Fitting a minibinder to a Thermoproteota stress protein

An exposed strand edge offers backbone groups that need hydrogen-bond partners, while the nonpolar side chains beside it need shelter from water. The target, a stress protein from Thermoproteota, presents both at one site, bordered by charged residues. All structures and binding outcomes described here are computed predictions, and none is an experimental measurement.

Target sequence: MSFVLEPSYAISYLFRRILVPVDGSESSMRALEVALDFARRYGSKVSVLHVHAPGADTKAIREAIEKRVRDKGVAVDIKFKEYNPQTSSVANEIISEIIEGGYDLVVLGARGNTANEDLMIGSVALSITINSATSVMIIR

Starting binder, 64 residues: GPDYFRLRFPFDLESGGTREEVEVIMIPKSRYLELSPEEREAIREDLAETLKEILQEIIEEENR

The predicted pose of the binder on its target:
């Protein structure tokens, strides 16, 4: 009898801690919905991260995130992080969270429908290559 | 930096989706190559099935 890992067991262990950066765009919110359903199937924990400038009104995006998380049956941590645009960027704050948080997977929304652009290259995706432990899922 | 193995999922979603949609998972090669060829294929197949089901459900909910 050959040894074969059950695929759901293997996936559960590969992707236990998931980070979903969201900026409120349709692309990022779709990525969040995919990540939540994925996590429900495999028992993953999800952290949702929104990075914002000082003084930004985050009420609408908080409500949008909470609406999608409600009643999913997934362990979810929702984080809001303010950054200093003089010394940092949204991408840098996401990279810092990945380095500090011990995530197995980062789920990103793809940029628009520009067919000739590398949709897998964003500042975040490129910087994740520094951390060889973290996988990246890109959702259109 | 380290290389990634790219799993591409060119879904042709039914109902509301008439064009090919491609989702990508980038897994560090150091982790992926530690799996046997059989394990890699099984994981790819399960991911493809799971992602297709999730995306179909999202589209159906949007069309409700």
């Amino acid at each position: 009898m050959s040894f074969v890992l059950e695929p759901s067991y293997a996936i559960s262990y590969l992707f236990r801690r998931i980070l979903v950066p969201v900026d409120g765009s349709e692309s990022s919110m779709r990525a969040l919905e995919v990540a939540l359903d994925f996590a429900r199937r495999y028992g993953s924990k999800v952290s949702v991260l929104h990075v914002h400038a000082p003084g930004a009104d985050t009420k609408a995006i908080r409500e949008a995130i909470e609406k999608r998380v409600r009643d999913k049956g997934v362990a979810v941590d929702i984080k809001f992080k303010e950054y200093n645009p003089q010394t940092s960027s949204v991408a840098n704050e996401i990279i810092s969270e990945i380095i500090e948080g011990g995530y197995d997977l980062v789920v990103l929304g793809a940029r628009g429908n520009t067919a000739n652009e590398d949709l897998m290259i964003g500042s975040v995706a490129l910087s994740i290559t520094i951390n060889s432990a973290t996988s990246v899922m890109i959702i259109r | 930096g380290p290389d990634y193995f790219r799993l591409r999922f060119p879904f042709d979603l039914e109902s509301g989706g008439t064009r090919e949609e491609v989702e990508v998972i980038m897994i560090p090669k150091s982790r992926y190559l530690e799996l046997s060829p059989e394990e890699r294929e099984a994981i790819r197949e399960d991911l493809a099935e799971t992602l297709k089901e999730i995306l179909q459900e999202i589209i159906e909910e949007e069309n409700r």

The binder's second strand pairs with the target's strand at Val136 and Ile138, and its second helix lies across target residues including Ile11, Val34 and Phe38. Each step makes one or more substitutions in the parent sequence, meaning the best design so far, and is judged against it.

Step 1. Binder Tyr4, in the first strand, rests against target Thr129 and hydrogen-bonds to the Thr134 backbone. What does arginine in its place do?

Prediction: The substitution is disfavored by the calculation. Arginine only grazes Thr129, and losing the packing and hydrogen bond probably accounts for the cost.

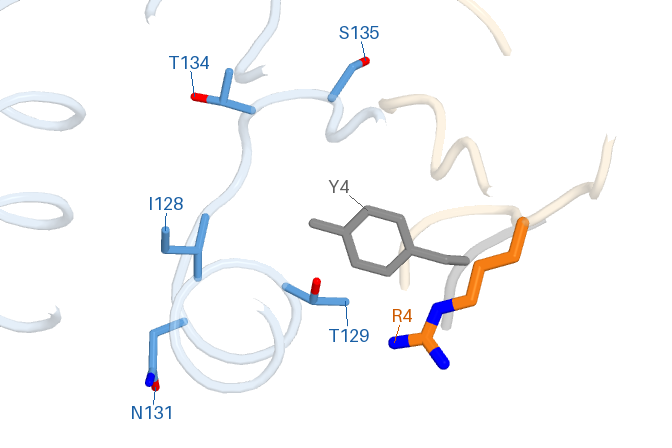
Arginine (orange) in place of Tyr4 (gray), with target residues including Thr129 and Thr134 in blue. Only one of the repeated predictions is pictured each time, with dashes for its possible hydrogen bonds; the description keeps to bonds found in a majority of the models.

Step 2. Binder Asp3 lies in a loop with no lasting target contact. How does tyrosine in its place fare?

Prediction: The calculation strongly disfavors it. Tyrosine finds no steady partner either, yet the binder sits differently on the target. Local contacts do not explain why.

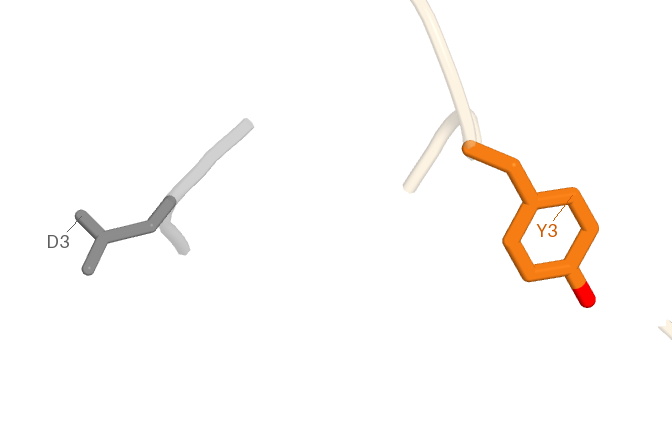
Tyrosine in place of Asp3, with the old binder overlaid on the new pose and no target residue nearby.

Step 3. On the binder's second strand, Glu23 hydrogen-bonds to the backbone of target Arg140; on its second helix, Leu55 grazes target Val34. What about tryptophan in place of Glu23 and phenylalanine in place of Leu55?

Prediction: The pair is disfavored. Phenylalanine settles against target Val34 and Ile139, but tryptophan only brushes Ile138 and Arg140. A poor fit for its bulky ring may outweigh the added packing, though neither substitution is tested alone.

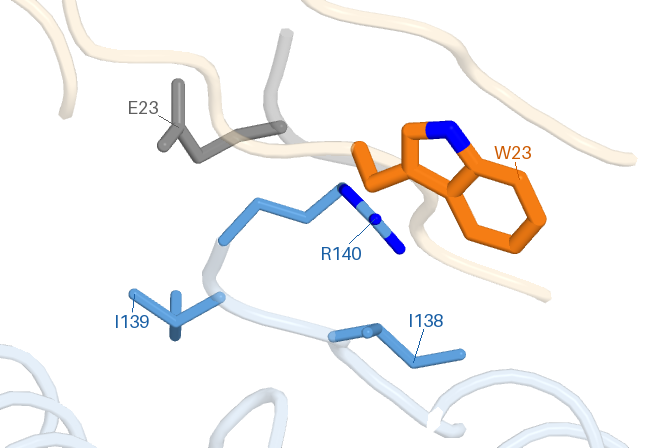
Tryptophan in place of Glu23, beside target Ile138, Ile139 and Arg140.

Step 4. Binder Met26 pairs its backbone with target Val136, while the binder's loop residues Asp3 and Arg19 lack steady contacts. What follows from tyrosine in place of both Asp3 and Met26, with valine in place of Arg19?

Prediction: This set is disfavored by the calculation. In an altered binding arrangement, Val19 meets target Val34, Tyr26 meets target Leu14 and Phe15, and Tyr3 stays free. The new packing may not repay the lost backbone pairing.

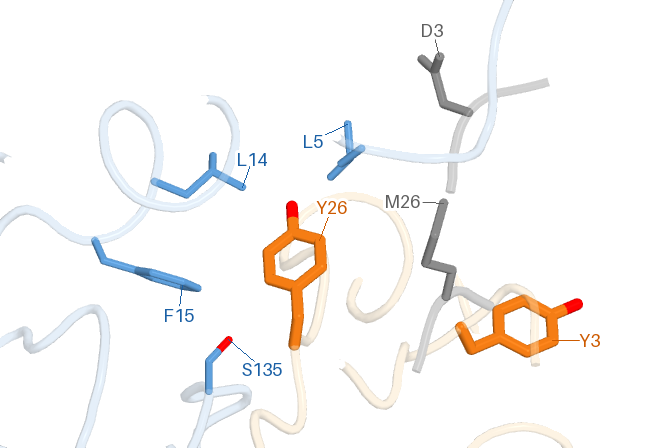
Tyrosines in place of Met26 and Asp3, with the poses overlaid, near target Leu14, Phe15 and Ser135.

Step 5. Leu51, in the binder's second helix, presses against target Met137. What happens with alanine in its place?

Prediction: Alanine is strongly disfavored, and the binder can no longer be placed reliably on the target. A methyl group probably leaves a hollow where leucine fills the nonpolar center of the interface.

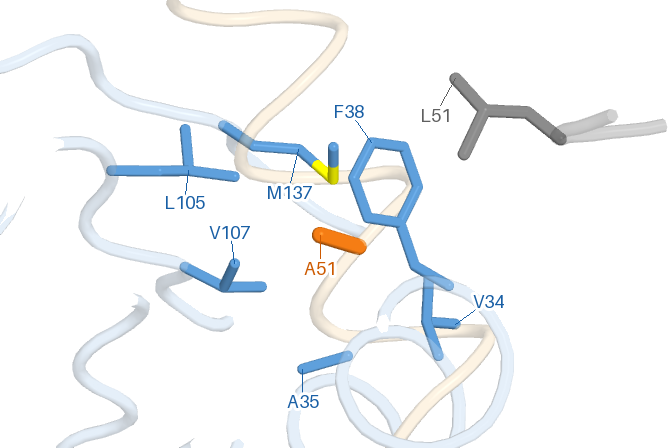
Alanine in place of Leu51, overlaid on the earlier pose, among target residues including Val34, Phe38 and Met137.

Step 6. Arg6 and Arg8 on the binder's first strand have no steady target partners, and its helical Glu62 sits near the like-charged target Glu33. What comes of lysine in place of Arg6, tryptophan in place of Arg8 and isoleucine in place of Glu62?

Prediction: The calculation disfavors the combination. None of the new residues holds a target contact. Removing a repulsion ought to help, so the contacts leave this result unexplained.

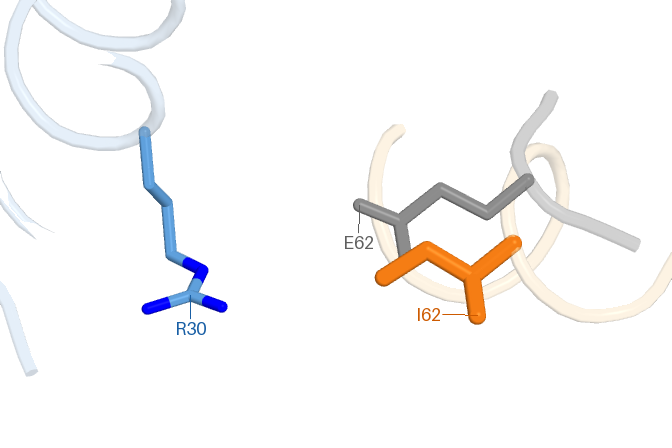
Isoleucine in place of Glu62, near target Arg30.

Step 7. Binder Pro2, in a loop, brushes target Thr129; Met26 pairs with target Val136; and Glu39, in the second helix, grazes target Phe3 and Leu5. How does valine in place of Pro2 fare with glycine in place of both Met26 and Glu39?

Prediction: Together they are disfavored. Val2 and Gly26 merely skim target Ser132 and Ser135, respectively, and Gly39 has no steady contact. Flexible glycine may loosen the strand, which would fit the lost pairing with Val136.

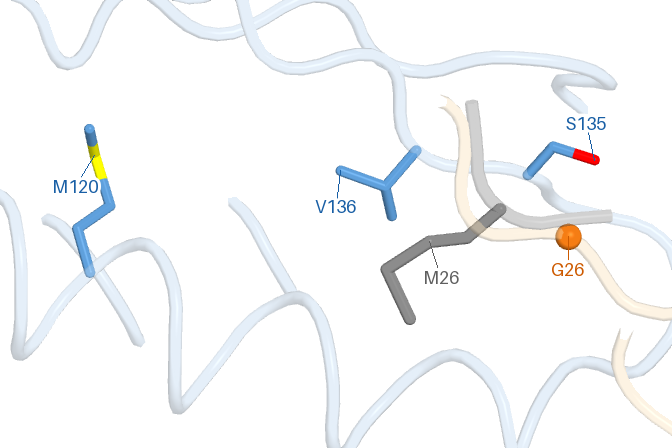
Glycine in place of Met26, near target Met120, Ser135 and Val136.

Step 8. Ile54, in the binder's second helix, lies against target Val34, Asp37 and Phe38, and Tyr4 engages target Thr129 and Thr134. What about glycine in place of Ile54 with arginine in place of Tyr4?

Prediction: The calculation strongly disfavors the pair and yields no dependable binding arrangement. Arginine alone costs less in step 1, suggesting that glycine adds damage by removing nonpolar bulk and weakening the helix.

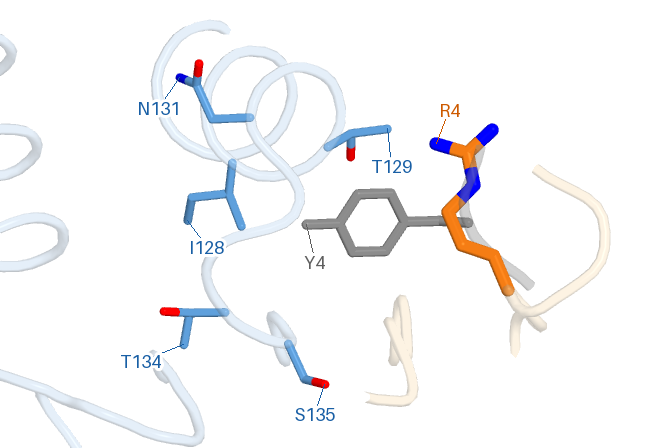
Arginine in place of Tyr4, near target Thr129, Asn131 and Thr134.

Step 9. Along the binder's second helix, Ala42 touches target Pro7, Ile58 touches target Glu33 and Val34, and Glu62 lies near that same glutamate. What happens with glutamate in place of both Ala42 and Ile58, and glutamine in place of Glu62?

Prediction: The set is strongly disfavored. Glu42 and Gln62 lack steady contacts, while Glu58 faces target Glu33 and Asp37. Trading nonpolar packing for repulsion probably outweighs contacts gained elsewhere.

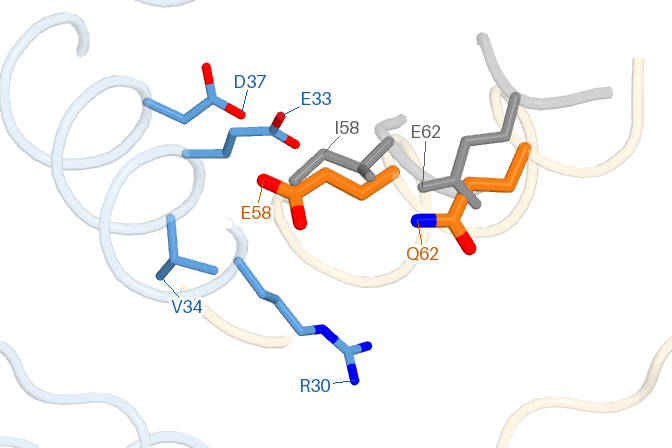
Glutamate in place of Ile58 and glutamine in place of Glu62, near target Arg30, Glu33, Val34 and Asp37.

Step 10. Asp46, in the binder's second helix, touches target Pro7 and Ile11 and hydrogen-bonds to Tyr42. What does glutamate in its place do?

Prediction: Glutamate is favored by the calculation and enters the parent sequence. It keeps those contacts and also reaches target Ser8. The extra methylene group seems to improve the fit while preserving the charge.

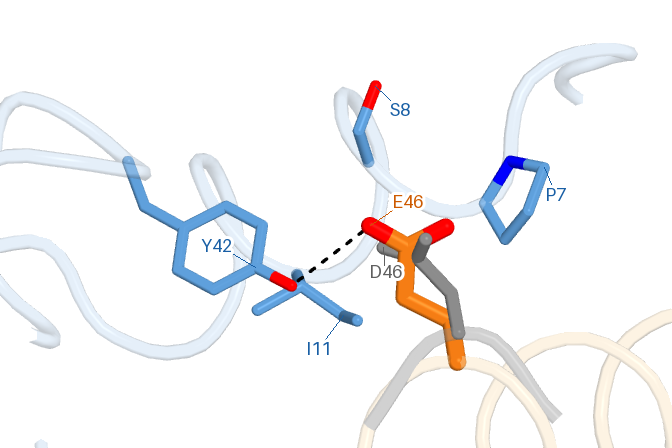
Glutamate in place of Asp46, with target Pro7, Ser8, Ile11 and Tyr42.

Step 11. In the binder's first helix, Arg31 rests on target Ala133 and Glu34 grazes target Met1, while Glu46 holds the contacts just described. What follows from isoleucine in place of both Arg31 and Glu46, with lysine in place of Glu34?

Prediction: The calculation strongly disfavors this set. Ile31 still meets Ala133, and Lys34 has no steady partner. Ile46 keeps target Pro7 and Ile11 but loses Ser8 and the hydrogen bond to Tyr42, a plausible cause that this step cannot isolate.

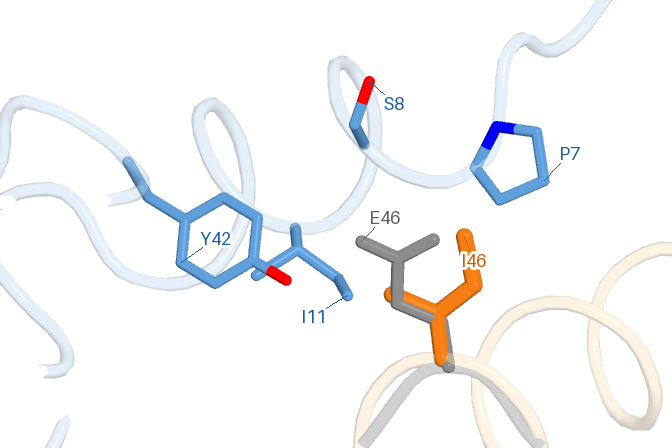
Isoleucine in place of Glu46, with target Pro7, Ser8, Ile11 and Tyr42.

Step 12. In the current parent sequence, Tyr4 only brushes target Thr129, and Glu23 skims target Ile138, Ile139 and Arg140. How does arginine in place of Tyr4 fare with valine in place of Glu23?

Prediction: The pair is favored, and both substitutions are carried forward. Arg4 hydrogen-bonds to the target backbone at Thr129, Ser132 and Thr134. Val23 covers target Met137 and Ile139, and binder Val22 gains backbone pairing with Arg140. Valine suits both a strand and nonpolar neighbors. Since arginine alone is disfavored in step 1, any benefit from it may depend on Val23 or Glu46.

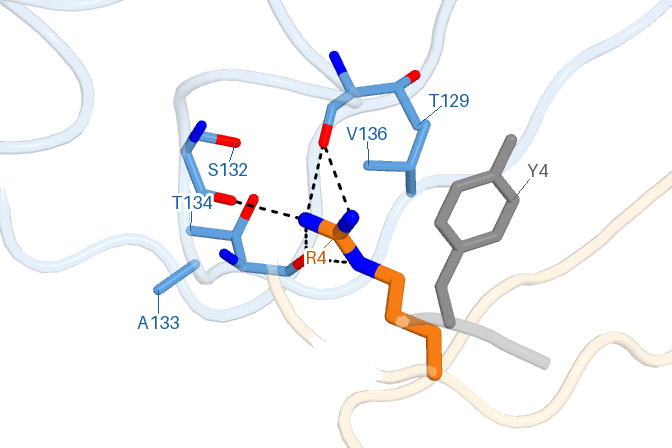
Arginine in place of Tyr4, beside target Thr129, Ser132 and Thr134.

Step 13. Pro28, on the binder's second strand, lies against target Thr134 and Ser135, while its loop residue Thr18 has no steady contact. What about tyrosine in place of Pro28 and phenylalanine in place of Thr18?

Prediction: These are disfavored by the calculation. Phe18 stays free, while Tyr28 touches target Ala133 and makes a backbone hydrogen bond to Ser135. Binder Arg4 and Met26 both lose interactions with target Thr129, so the larger ring may disturb its surroundings.

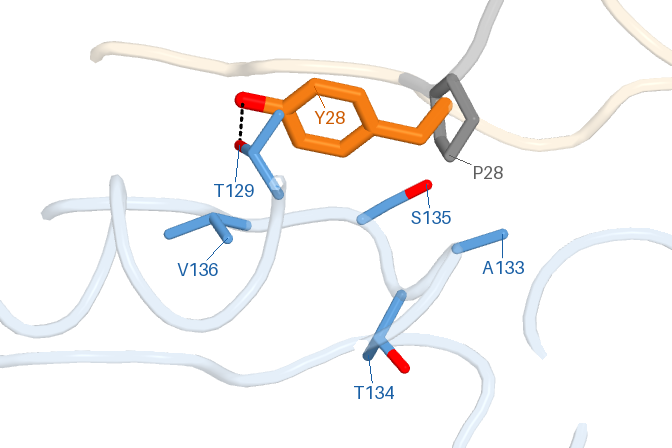
Tyrosine in place of Pro28, near target Ala133, Thr134 and Ser135.

Step 14. Leu35, in the loop between the binder's helices, brushes target Leu14, and Glu39 grazes target Val4 and Leu5. What comes of isoleucine in place of Leu35 and arginine in place of Glu39?

Prediction: The calculation is essentially indifferent, so the parent sequence stays. Ile35 sits more fully against Leu14, and Arg39 against Leu5. Added contact evidently need not improve predicted binding.

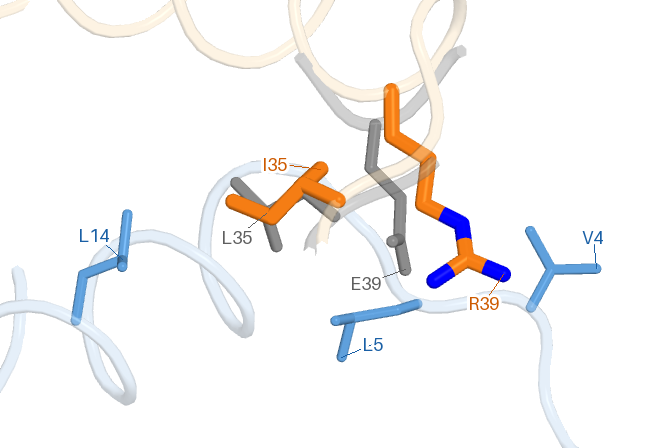
Arginine in place of Glu39 and isoleucine in place of Leu35, with target Val4, Leu5 and Leu14.

Step 15. Binder Asp3 still has no steady target contact. What does tyrosine in its place do in the present parent sequence?

Prediction: The substitution is roughly neutral and is not kept. Tyr3 remains free, and binder Arg4 loses its hydrogen bonds to the target backbone. New packing may compensate, with Pro2 on target Leu126 and Thr129, and Met26 on target Ala125. The contrast with step 2 shows how much the surrounding sequence can matter.

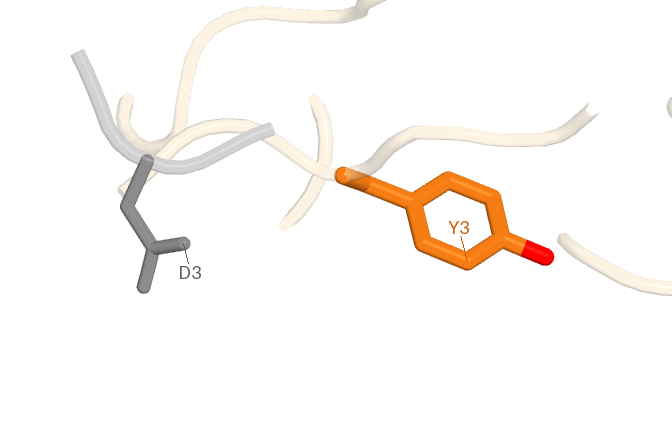
Tyrosine in place of Asp3, with the poses overlaid and no target residue close enough to draw.

Step 16. On the binder's second strand, Glu21 skims target Arg30 and Arg140, and Val23 covers target Met137 and Ile139. What happens with arginine in place of Glu21 and aspartate in place of Val23?

Prediction: This pair is strongly disfavored by the calculation. The strand slips, so that Arg21 and Asp23 take over backbone pairing with target Arg140 and Ile138 from binder Val22 and Val24. A likely reason is that aspartate's charge is poorly tolerated on the nonpolar patch, although arginine may contribute.

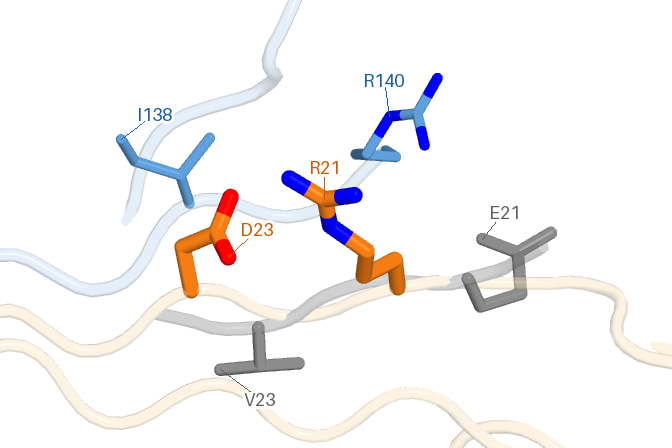
Aspartate in place of Val23 and arginine in place of Glu21, with the poses overlaid, beside target Ile138 and Arg140.

Step 17. The binder's loop residue Ser15 has no steady contact, Leu35 brushes target Leu14, and its helical Glu57 lies near the like-charged target Asp37. How do glycine in place of Ser15, phenylalanine in place of Leu35 and lysine in place of Glu57 fare?

Prediction: The calculation favors the set, and all three join the parent sequence. Phe35 nestles against target Ala10, Tyr13 and Leu14, and binder Arg31 gains hydrogen bonds to the Tyr13 and Leu14 backbone. Lys57 only grazes Asp37, and Gly15 stays free. Aromatic packing and relief of repulsion may both help, but their shares cannot be separated.

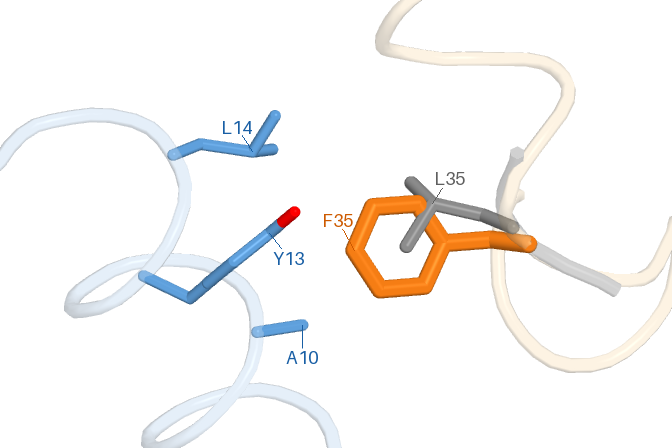
Phenylalanine in place of Leu35, with target Ala10, Tyr13 and Leu14.

Step 18. Binder Arg19 now sits near the like-charged target Arg30, and Ile54 lies against target Val34, Asp37 and Phe38. What follows from tyrosine in place of Arg19 and proline in place of Ile54?

Prediction: Together they are strongly disfavored. Tyr19 finds no steady partner, Pro54 only skims Val34 and Asp37, and binder Glu21 loses a salt bridge to Arg30. Proline lacks the backbone NH that a helix needs, so it probably distorts the helix as well as giving up packing.

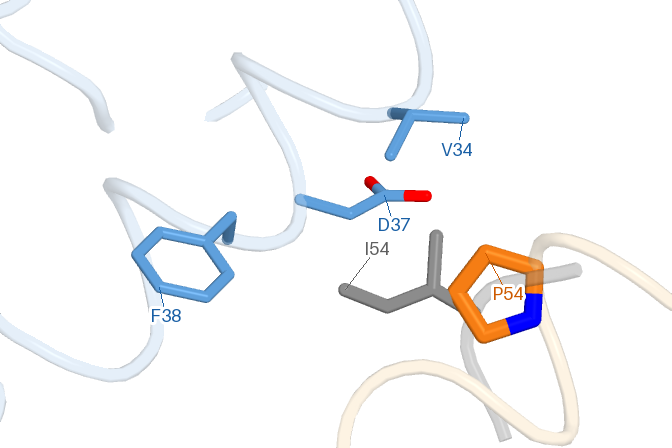
Proline in place of Ile54, beside target Val34, Asp37 and Phe38.

Step 19. Binder Pro2 touches target Ala133; on the second strand, Glu21 forms a salt bridge with target Arg30 and Ile25 rests on target Met137. What about lysine in place of Pro2, isoleucine in place of Glu21 and arginine in place of Ile25?

Prediction: The calculation strongly disfavors the combination. The binder shifts, Lys2 has no steady contact, and Ile21 moves onto target Met137 and Ile139. Arg25 meets target Ser135 and takes over Arg4's hydrogen bonds to target Thr129, Ser132 and Thr134. The strand may slide to avoid burying a charge against Met137.

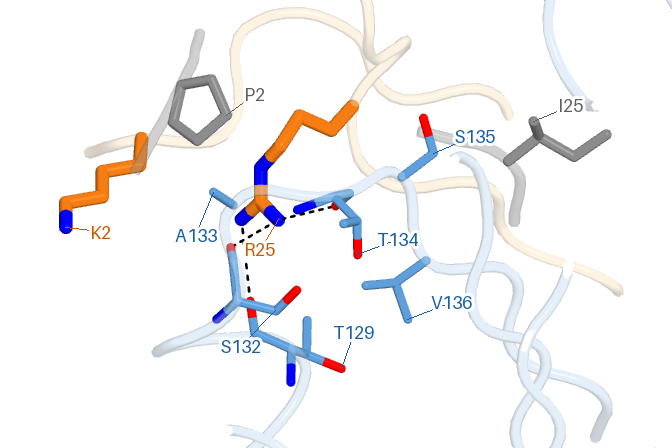
Arginine in place of Ile25 and lysine in place of Pro2, with the poses overlaid, near target Thr129, Ser132, Thr134 and Ser135.

The best design comes from step 17 and carries Arg4, Gly15, Val23, Phe35, Glu46 and Lys57. It is strongly favored by the calculation over the starting binder, and its interface is predicted with confidence.

Final binder: GPDRFRLRFPFDLEGGGTREEVVVIMIPKSRYLEFSPEEREAIREELAETLKEILQKIIEEENR

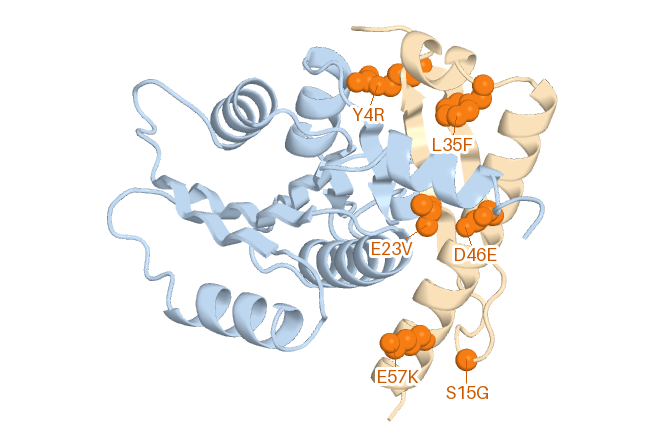
The final complex, with the target pale blue, the binder pale orange and side chains that differ from the start as orange spheres.

Against this target, the predictions favor a binder strand whose positions 22, 24 and 26 pair with the backbone of target Arg140, Ile138 and Val136. Between them, branched nonpolar residues at 23 and 25 cover target Met137 and Ile139. On the binder's second helix, Leu47, Leu51, Ile54 and Ile58 supply nonpolar bulk over target Ile11, Val34, Phe38 and Met137.

Around that center, the clearest modelled preference is for glutamate at binder position 46, reaching target Ser8 and Tyr42. An aromatic ring at 35, lysine at 57 near target Asp37 and arginine at 4 are favored only as parts of combinations, and arginine's value depends on context.

The predictions argue against shrinking Leu51. With less certainty, because those substitutions come in groups, they also argue against glycine or proline at 54, glycine at 26, large rings at 23, 26 or 28, charges at 23 or 25, and an acid at 58 facing target Glu33 and Asp37.